# Side-chain changes in a minibinder modelled against 5-hydroxyisourate hydrolase

## The starting design and how it sat

The starting design was a 66-residue minibinder modelled against 5-hydroxyisourate hydrolase from Pseudomonadota. Nothing was measured in a laboratory: all structures were computed, and each effect was judged from the predicted interface.

Target sequence: MGSHTGRLTTHVLDTAHGKPGRGIAVHLYRQQADGRTLICSRLTNADGRCDQPLLEADAMENGTYELDFDIGSYFAALGTDLPEPAFLNIVTLRFAIADANAHYHVPLVCTPWSYSTYRGS

Starting binder sequence: GKIYVRFTEEFKEKYREFAEEKGSDYAYELLRKLENNEYDDDDAFFLIAVALEEFGDDDSFEVEFR

Predicted starting complex, target first:
């Protein structure tokens, strides 16, 4: 059983309300030739982070992944006046891990109308 | 080789107004961090997003690669 020193983490920040995105459903998938396989599901905590890394140790593997963020439900729950269907609902970030011993930090800043990400460490 | 972000005094004033409008603990704490140059990379990313999306002002910060 191989164990790697890298981790995958995320952080959701809501620029429209100026605060962390608390209680946002985050789903991690491994991308494969014929689709994607769910690895885990989390809810972001009060800081907009997950209490545990999304990947660590044996779970850190090189490959292609997708992160789904359910920000539509989040903004709706805050009472945001949104069209139906909302412009953004599930935001999907597709990315690769090329070094399972590195830290990959993949945050999301978002509004009901826009989002951005970058690779941190 | 690192990327460095510097925020103008004009941005800090606009962000103060933003933090007061939003009223969240995070926005106020980040105001303190911004004024003391204590913000981390995720904080800087948030501030850039606010500058571009909420203020519509590309003069709010400088990016340097060293």
């Amino acid at each position: 059983m191989g164990s790697h020193t890298g981790r995958l983490t995320t952080h959701v920040l809501d620029t429209a309300h100026g605060k962390p995105g608390r209680g946002i459903a985050v789903h991690l998938y491994r991308q494969q030739a014929d689709g994607r396989t769910l690895i885990c599901s989390r809810l972001t905590n009060a800081d907009g982070r997950c209490d545990q890394p999304l990947l660590e140790a044996d779970a850190m593997e090189n490959g292609t992944y997708e992160l789904d963020f359910d920000i539509g439900s989040y903004f709706a729950a805050l009472g945001t006046d949104l069209p139906e269907p909302a412009f953004l609902n599930i935001v999907t970030l597709r990315f690769a891990i090329a070094d399972a011993n590195a830290h990959y930090h993949v945050p999301l800043v978002c509004t009901p109308w826009s989002y951005s990400t970058y690779r941190g460490s | 080789g690192k990327i460095y972000v510097r925020f103008t005094e004009e941005f800090k004033e606009k962000y103060r107004e933003f933090a007061e409008e939003k009223g969240s603990d995070y926005a106020y704490e980040l105001l303190r961090k911004l004024e003391n140059n204590e913000y981390d990379d995720d904080d800087a990313f948030f501030l850039i997003a606010v500058a571009l999306e909420e203020f519509g002002d590309d003069d709010s910060f400088e990016v340097e690669f060293r």

Helix 3 of the binder lay across the target. Near its start, Asp42 formed hydrogen bonds with the target's His11, His105 and Tyr118 and a salt bridge with its Arg49. Binder Phe45 rested on target Val109, Ser116, Thr117 and Tyr118, and binder Phe46 on target Leu13, Thr15 and Gly18. Further along, the binder's Val50 touched target Thr15, and its Glu53 hydrogen-bonded to target Ser114.

Helices 1 and 2 flanked the target's loop from Thr15 to His17 and the residues beside it. Binder Phe18 lay against target Gly18, while binder Lys22 and Ser24 hydrogen-bonded to the backbone of target Ala16 and Gly18, respectively. Binder Tyr26 covered target Leu13, Lys19 and Pro20.

Each trial altered the current lead, meaning the best design up to that point, and was compared with it.

## The ends of helix 3 and the neighbouring helices

Trial 1 combined D41R/E53Q and left predicted binding about the same. Near the start of helix 3, binder Asp41 had only grazed target Tyr118, whereas the longer arginine reached the backbone of target Arg119. At the other end, Gln53 kept the hydrogen bond to target Ser114, which an amide can make as well as a carboxylate, and also touched target Thr111. Binder Asp42, however, lost its hydrogen bonds to target His11 and His105. Gains and losses may have cancelled, and the starting design remained the current lead.

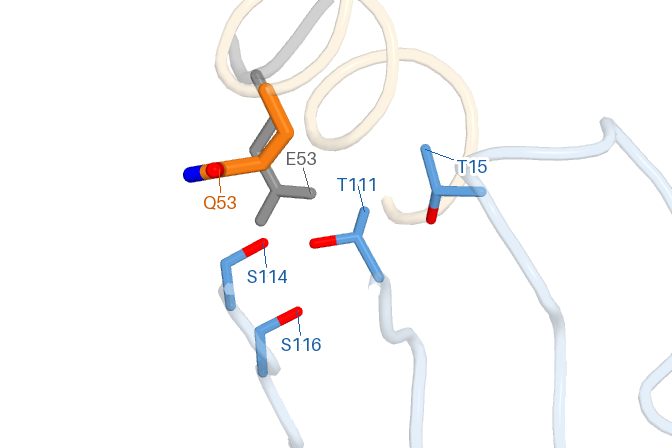
E53Q is shown with target Thr15, Thr111, Ser114 and Ser116, with the old side chain in gray, the new one in orange and the target's residues in blue. Throughout, dashed lines are the polar contacts of just the one model drawn; the discussion ignores those that don't recur across predictions.

In trial 2, F18L was predicted to bind far worse. The binder's Phe18, in helix 1, had lain against target Gly18, and with leucine the complex could not be modelled with confidence. Glycine has no side chain and leaves its backbone exposed, so a flat ring may cover it better than a shorter, branched group does. The phenylalanine stayed.

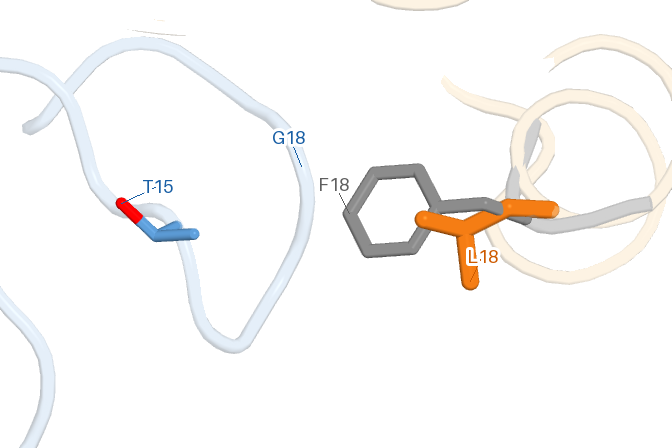
F18L is shown beside target Thr15 and Gly18.

D43E, in trial 3, made no appreciable difference in silico. Neither aspartate nor glutamate at this helix 3 position made a consistent contact with the target, and the change kept the negative charge. Binder Lys22 stopped touching target Gly18, apparently at little cost. The change was not carried forward.

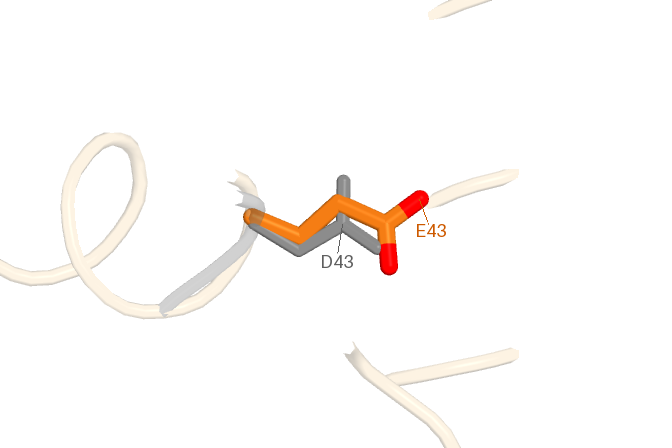
D43E is shown, with no target residue close enough to be drawn.

Trial 4 paired A27F/E53Y, and the variant underperformed the current lead in silico by a wide margin. Binder Ala27, in helix 2, had scarcely reached target Gly18, and binder Glu53 had hydrogen-bonded to target Ser114. With rings at both positions, no reliable binding mode emerged. Phenylalanine may have crowded the space filled by a methyl group, or tyrosine may have fitted poorly beside the target's serine, but the trial could not separate these possibilities. Both changes were dropped.

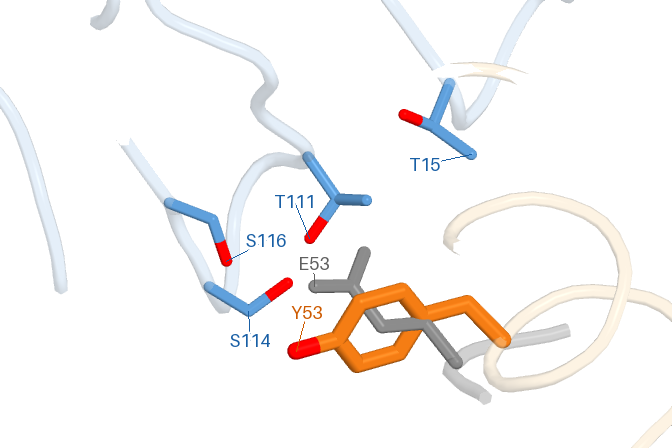
E53Y is shown with target Thr15, Thr111, Ser114 and Ser116.

## The central face of helix 3

With F46H, in trial 5, the binder was predicted to bind far worse. Its Phe46 had covered target Leu13, Thr15 and Gly18, while the histidine variant could not be placed confidently. Histidine keeps a flat ring but is smaller and more polar, and its nitrogens would probably lack good partners against a leucine side chain. Phe46 was retained.

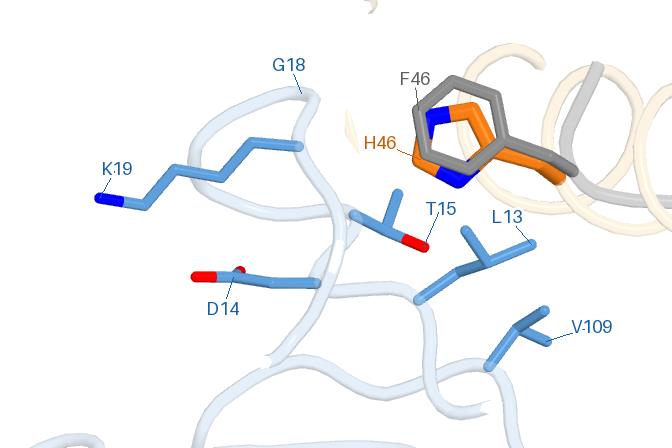
F46H is shown among target Leu13, Asp14, Thr15, Gly18, Lys19 and Val109.

Trial 6 introduced D42R, which underperformed heavily in silico. The binder's aspartate had hydrogen-bonded to target His11, His105 and Tyr118 and paired with target Arg49. The arginine variant had no dependable pose. A long, positive side chain would plausibly both crowd this polar site and repel the target's arginine, and the change was discarded.

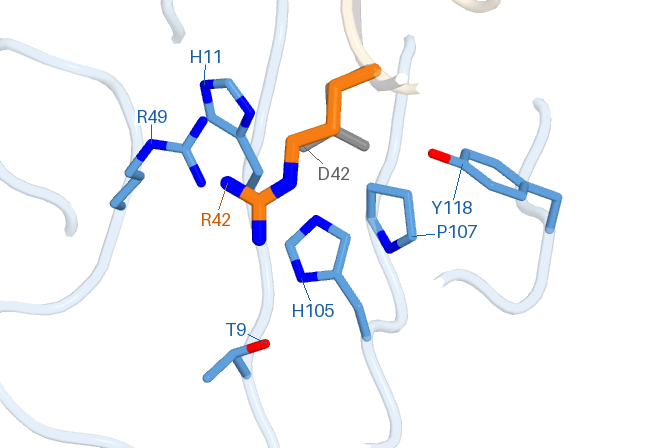
D42R is shown with target Thr9, His11, Arg49, His105, Pro107 and Tyr118, with the variant laid onto the earlier design's pose.

D42N/E53L followed in trial 7 and was predicted to bind much worse than the current lead. Here too the binder's placement was uncertain. Asparagine has nearly the shape of aspartate but no charge to offer target Arg49, and leucine cannot repeat the hydrogen bond from binder position 53 to target Ser114. The result was consistent with a need for negative charge at binder position 42, although the leucine may have contributed. Neither change was kept.

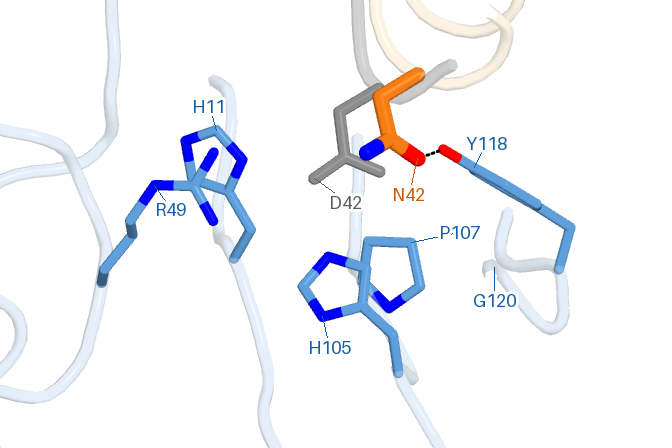
D42N is shown with target His11, Arg49, His105, Pro107, Tyr118 and Gly120.

In trial 8, F46V produced a large drop in predicted binding. Valine still touched target Leu13 but no longer reached Thr15 or Gly18. Binder Asp42 also lost its hydrogen bonds to target His11 and His105 and gained one to the backbone of target Ser121. Those histidine bonds had disappeared in trial 1 without a net penalty, so the reduced coverage at binder position 46 was the likelier cause. Together with F46H, this suggested that the site needed both the size and the nonpolar surface of phenylalanine, which stayed in place.

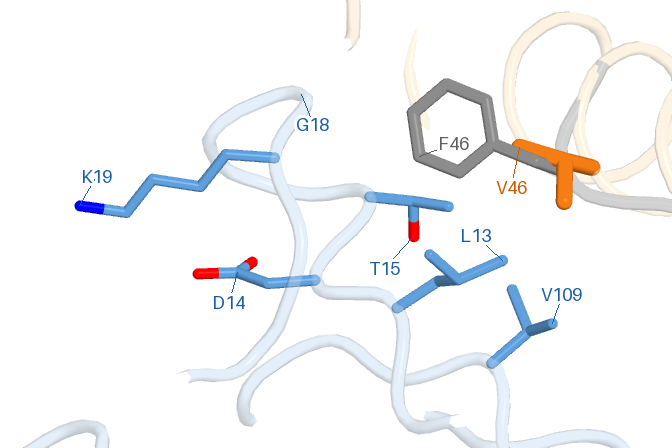
F46V is shown among target Leu13, Asp14, Thr15, Gly18, Lys19 and Val109.

Trial 9 tested F45I/F46W, and this pair fell far short of the current lead in silico. The binder's adjacent phenylalanines had spanned the target surface from Leu13 and Thr15 to Val109 and Tyr118, and no trustworthy complex was obtained without them. Isoleucine offers less flat surface, while tryptophan may have been too bulky for its site. Either could have been responsible, and both were set aside.

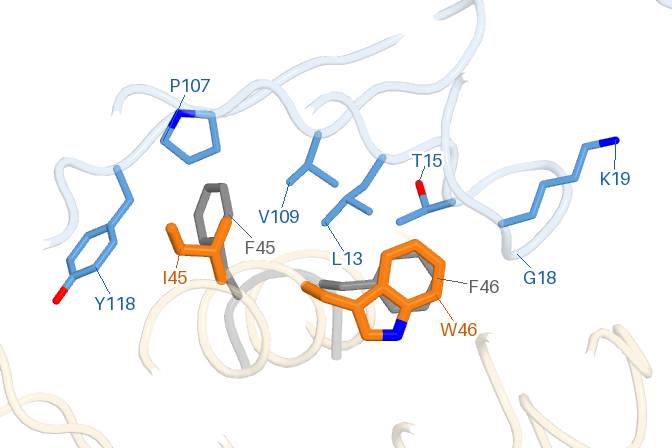
F46W and F45I are shown with target Leu13, Thr15, Gly18, Lys19, Pro107, Val109 and Tyr118.

A49N, in trial 10, was predicted to bind better. One helical turn beyond the phenylalanines, binder Ala49 had made only marginal contact with target Thr15 and Val109. Asparagine packed against Val109 and hydrogen-bonded to target Ser116, and binder Ile3, in strand 1, came to rest on target Tyr118. The short amide seemed to fill spare room while giving the serine hydroxyl a partner. This variant became the current lead.

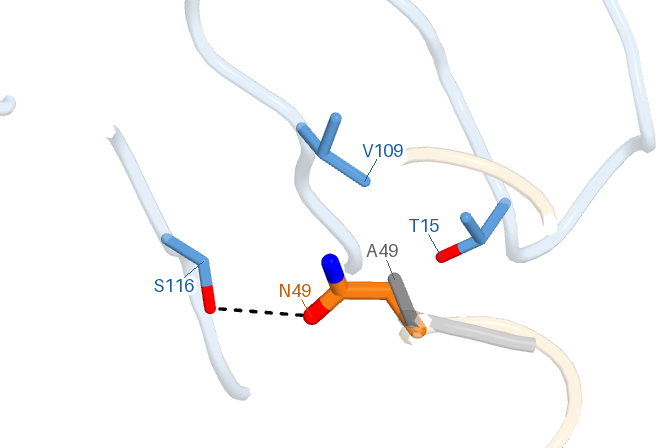
A49N is shown with target Thr15, Val109 and Ser116.

## Helix 1 and the far end of helix 3

Trial 11 made the change K22E, which underperformed greatly in silico. Binder Lys22, in helix 1, had hydrogen-bonded to the backbone of target Ala16 and lain along target His17 and Gly18. Glutamate kept only the His17 contact, and binder Ile3 lost touch with target Tyr118. Lysine can donate a hydrogen bond to a backbone carbonyl, whereas a carboxylate cannot and tends to be repelled by it, which probably explained much of the loss. The lysine was kept.

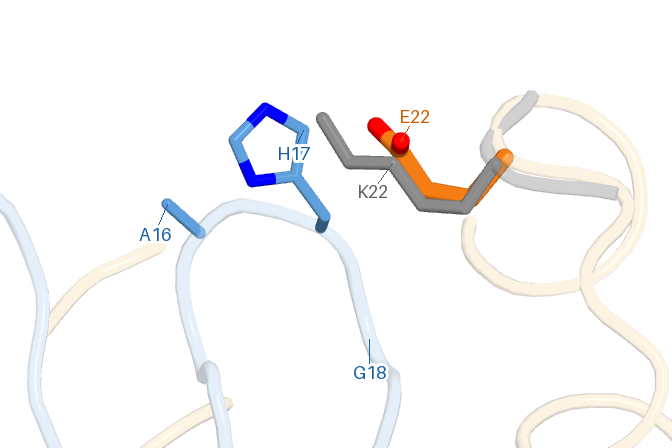
K22E is shown beside target Ala16, His17 and Gly18.

In trial 12, F18Y/E53N outperformed the current lead in silico. Binder Tyr18 preserved the ring contact with target Gly18 and added hydrogen bonds to the backbone of target Thr15 and Gly18. Binder Asn53 gave up the bond to target Ser114, instead hydrogen-bonding to target Thr15 and touching Thr111. Elsewhere, binder Asp42 regained its salt bridge with target Arg49, and binder Phe45 reached target Pro107. An added hydroxyl on a retained ring fitted the lesson of F18L, but the gain could not be assigned to either change alone. Both joined A49N in the current lead.

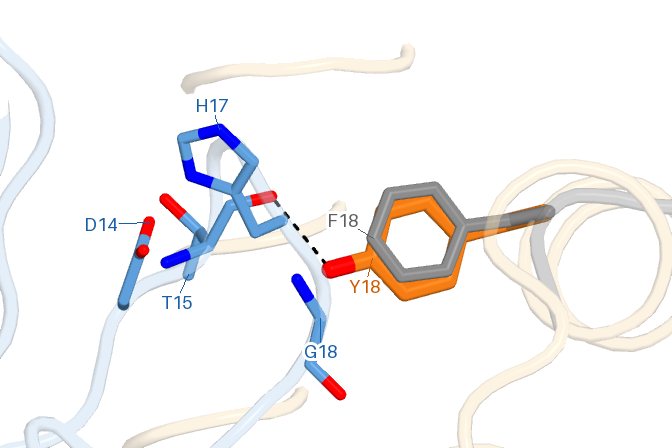
F18Y is shown with target Asp14, Thr15, His17 and Gly18.

Predicted binding was essentially unchanged by E54Q in trial 13. Binder Glu54, towards the end of helix 3, had only brushed target Thr15 and Ala16, and glutamine settled against Thr15. Meanwhile, binder Phe45 lost its contact with target Pro107, and binder Asn53 its contact with target Thr111. Removing the charge while keeping a polar side chain of similar size brought no net benefit, so the current lead stood.

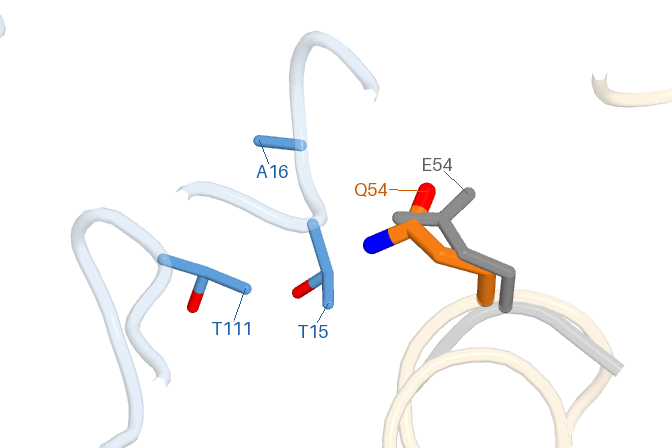
E54Q is shown with target Thr15, Ala16 and Thr111.

Trial 14 combined Y39L/E54I, and the variant was predicted to bind better. Binder position 39, in the loop before helix 3, had no lasting target contact as either tyrosine or leucine. Binder Ile54 packed against target Thr15, where a branched hydrocarbon could suit the threonine's methyl group. Yet glutamine had also reached Thr15 without a gain, and binder Asp42 now lost its salt bridge with target Arg49, while binder Phe45 left target Pro107. The contacts therefore did not fully explain the improvement, and an indirect effect of Leu39 remained possible. Both changes were carried forward.

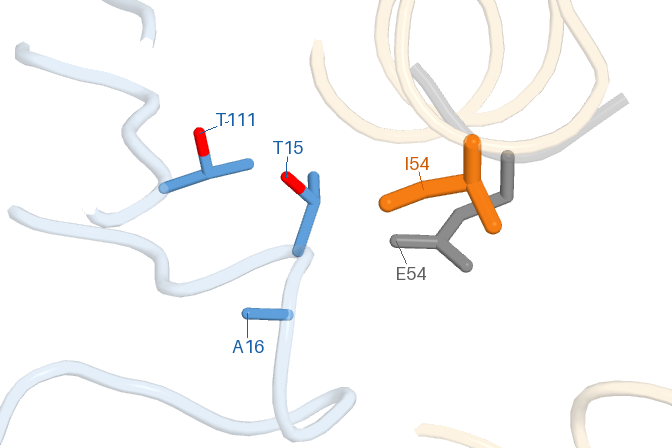
E54I is shown with target Thr15, Ala16 and Thr111.

## The rim and the target's C-terminal tail

G1D/D41E, in trial 15, underperformed the current lead in silico. The binder's Gly1 had lightly touched the target's tail from Arg119 to Ser121, and aspartate made no stable contact there. Binder Glu41 reached further than Asp41, packing on target Tyr118 and hydrogen-bonding to target Ser121. At the same time, Tyr118 lost its contacts with binder Ile3 and with binder Phe65 in strand 2. New polar bonds to a probably mobile chain end may have been a poor trade for that nonpolar packing. The pair was not adopted.

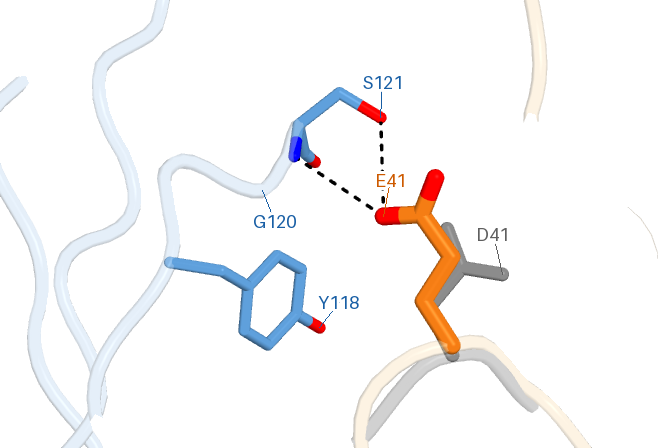
D41E is shown with target Tyr118, Gly120 and Ser121.

Trial 16 used A27S/D41E, which was also predicted to bind worse. Binder Ser27, like the alanine before it, hardly touched target Gly18. Glu41 again engaged target Tyr118 and Ser121, and binder Phe65 again lost Tyr118. The repeated pattern cast suspicion on D41E, although it was never tested alone and the serine could have disturbed helix 2. The current lead was retained.

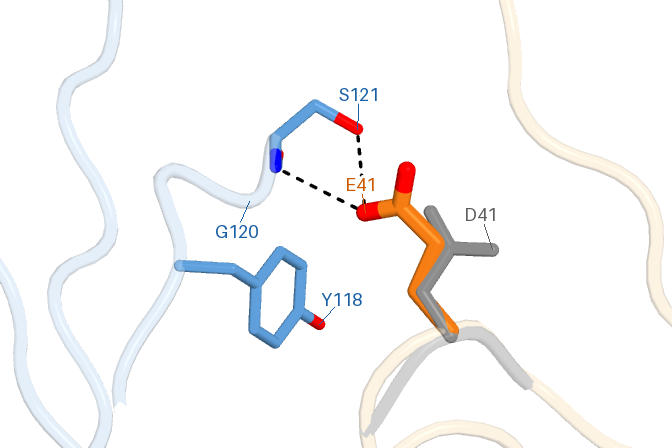
D41E is shown beside target Tyr118, Gly120 and Ser121.

In trial 17, E10S lowered predicted binding. Neither residue at this helix 1 position made a regular contact with the target, although binder Phe65 once more lost target Tyr118. No direct contact explained the result. Serine favors helices less than glutamate does, so an effect on the binder's own fold was conceivable. The change was not kept.

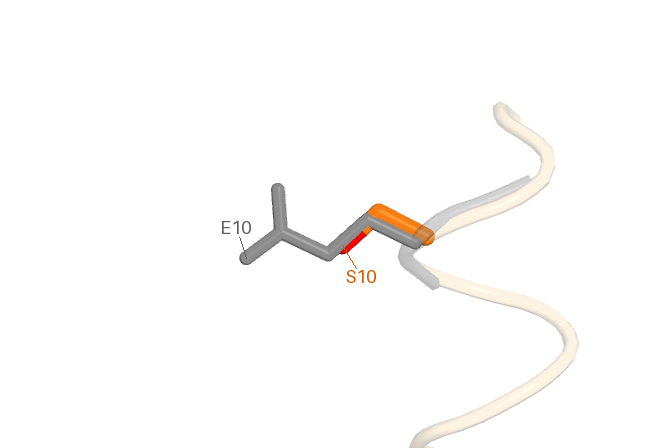
E10S is shown, with no target residue near enough to be drawn.

## The final design

The best design overall came from trial 14 and carried F18Y/Y39L/A49N/E53N/E54I. It was predicted to bind far better than the starting design, and its interface was modelled with confidence.

Final binder sequence: GKIYVRFTEEFKEKYREYAEEKGSDYAYELLRKLENNELDDDDAFFLINVALNIFGDDDSFEVEFR

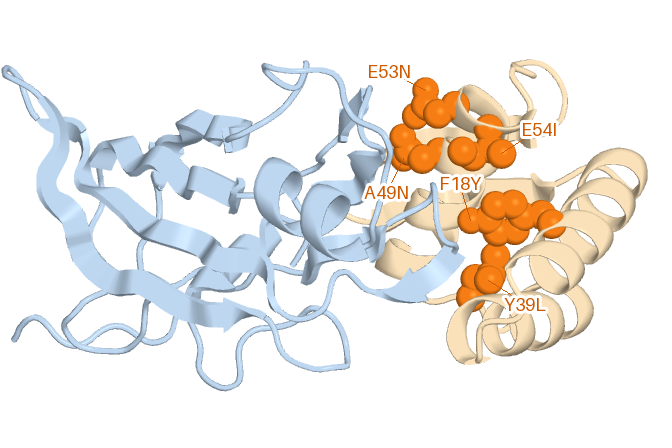
The whole final complex is shown with the target in pale blue, the binder in pale orange and the side chains that differ from the start as orange spheres.

## What the target asked of a binder

The predictions favored a helix presenting a short acidic side chain, Asp42, to the target's His11, His105 and Tyr118, followed by Phe45 over target Val109 and Ser116 to Tyr118, and Phe46 over target Leu13, Thr15 and Gly18. A small amide at binder position 49 suited target Ser116 and Val109, and was the only single change predicted to improve binding. Nonpolar Val50 and Ile54 covered target Thr15. Small or medium polar residues were tolerated at binder position 53, though Asn53 was not among the steady contacts of the final model.

Around target Thr15 to Gly18, the models favored an aromatic ring at binder position 18 and hydrogen bonds to the exposed backbone, supplied by Tyr18, Lys22 and Ser24. Binder Tyr26, never varied, covered target Leu13, Lys19 and Pro20, while binder Ile3 and Phe65 packed on target Tyr118.

The predictions argued most clearly against leucine at binder position 18, an acid at 22, a positive charge at 42, and a smaller or more polar residue at 46. More mildly, they disfavored serine at binder position 10. Paired changes also counselled caution with bulky or nonpolar residues at 27 and 53, loss of the charge at 42, replacement of the ring at 45, tryptophan at 46, and glutamate at 41, whose extra bonds to the target's tail came with no predicted gain.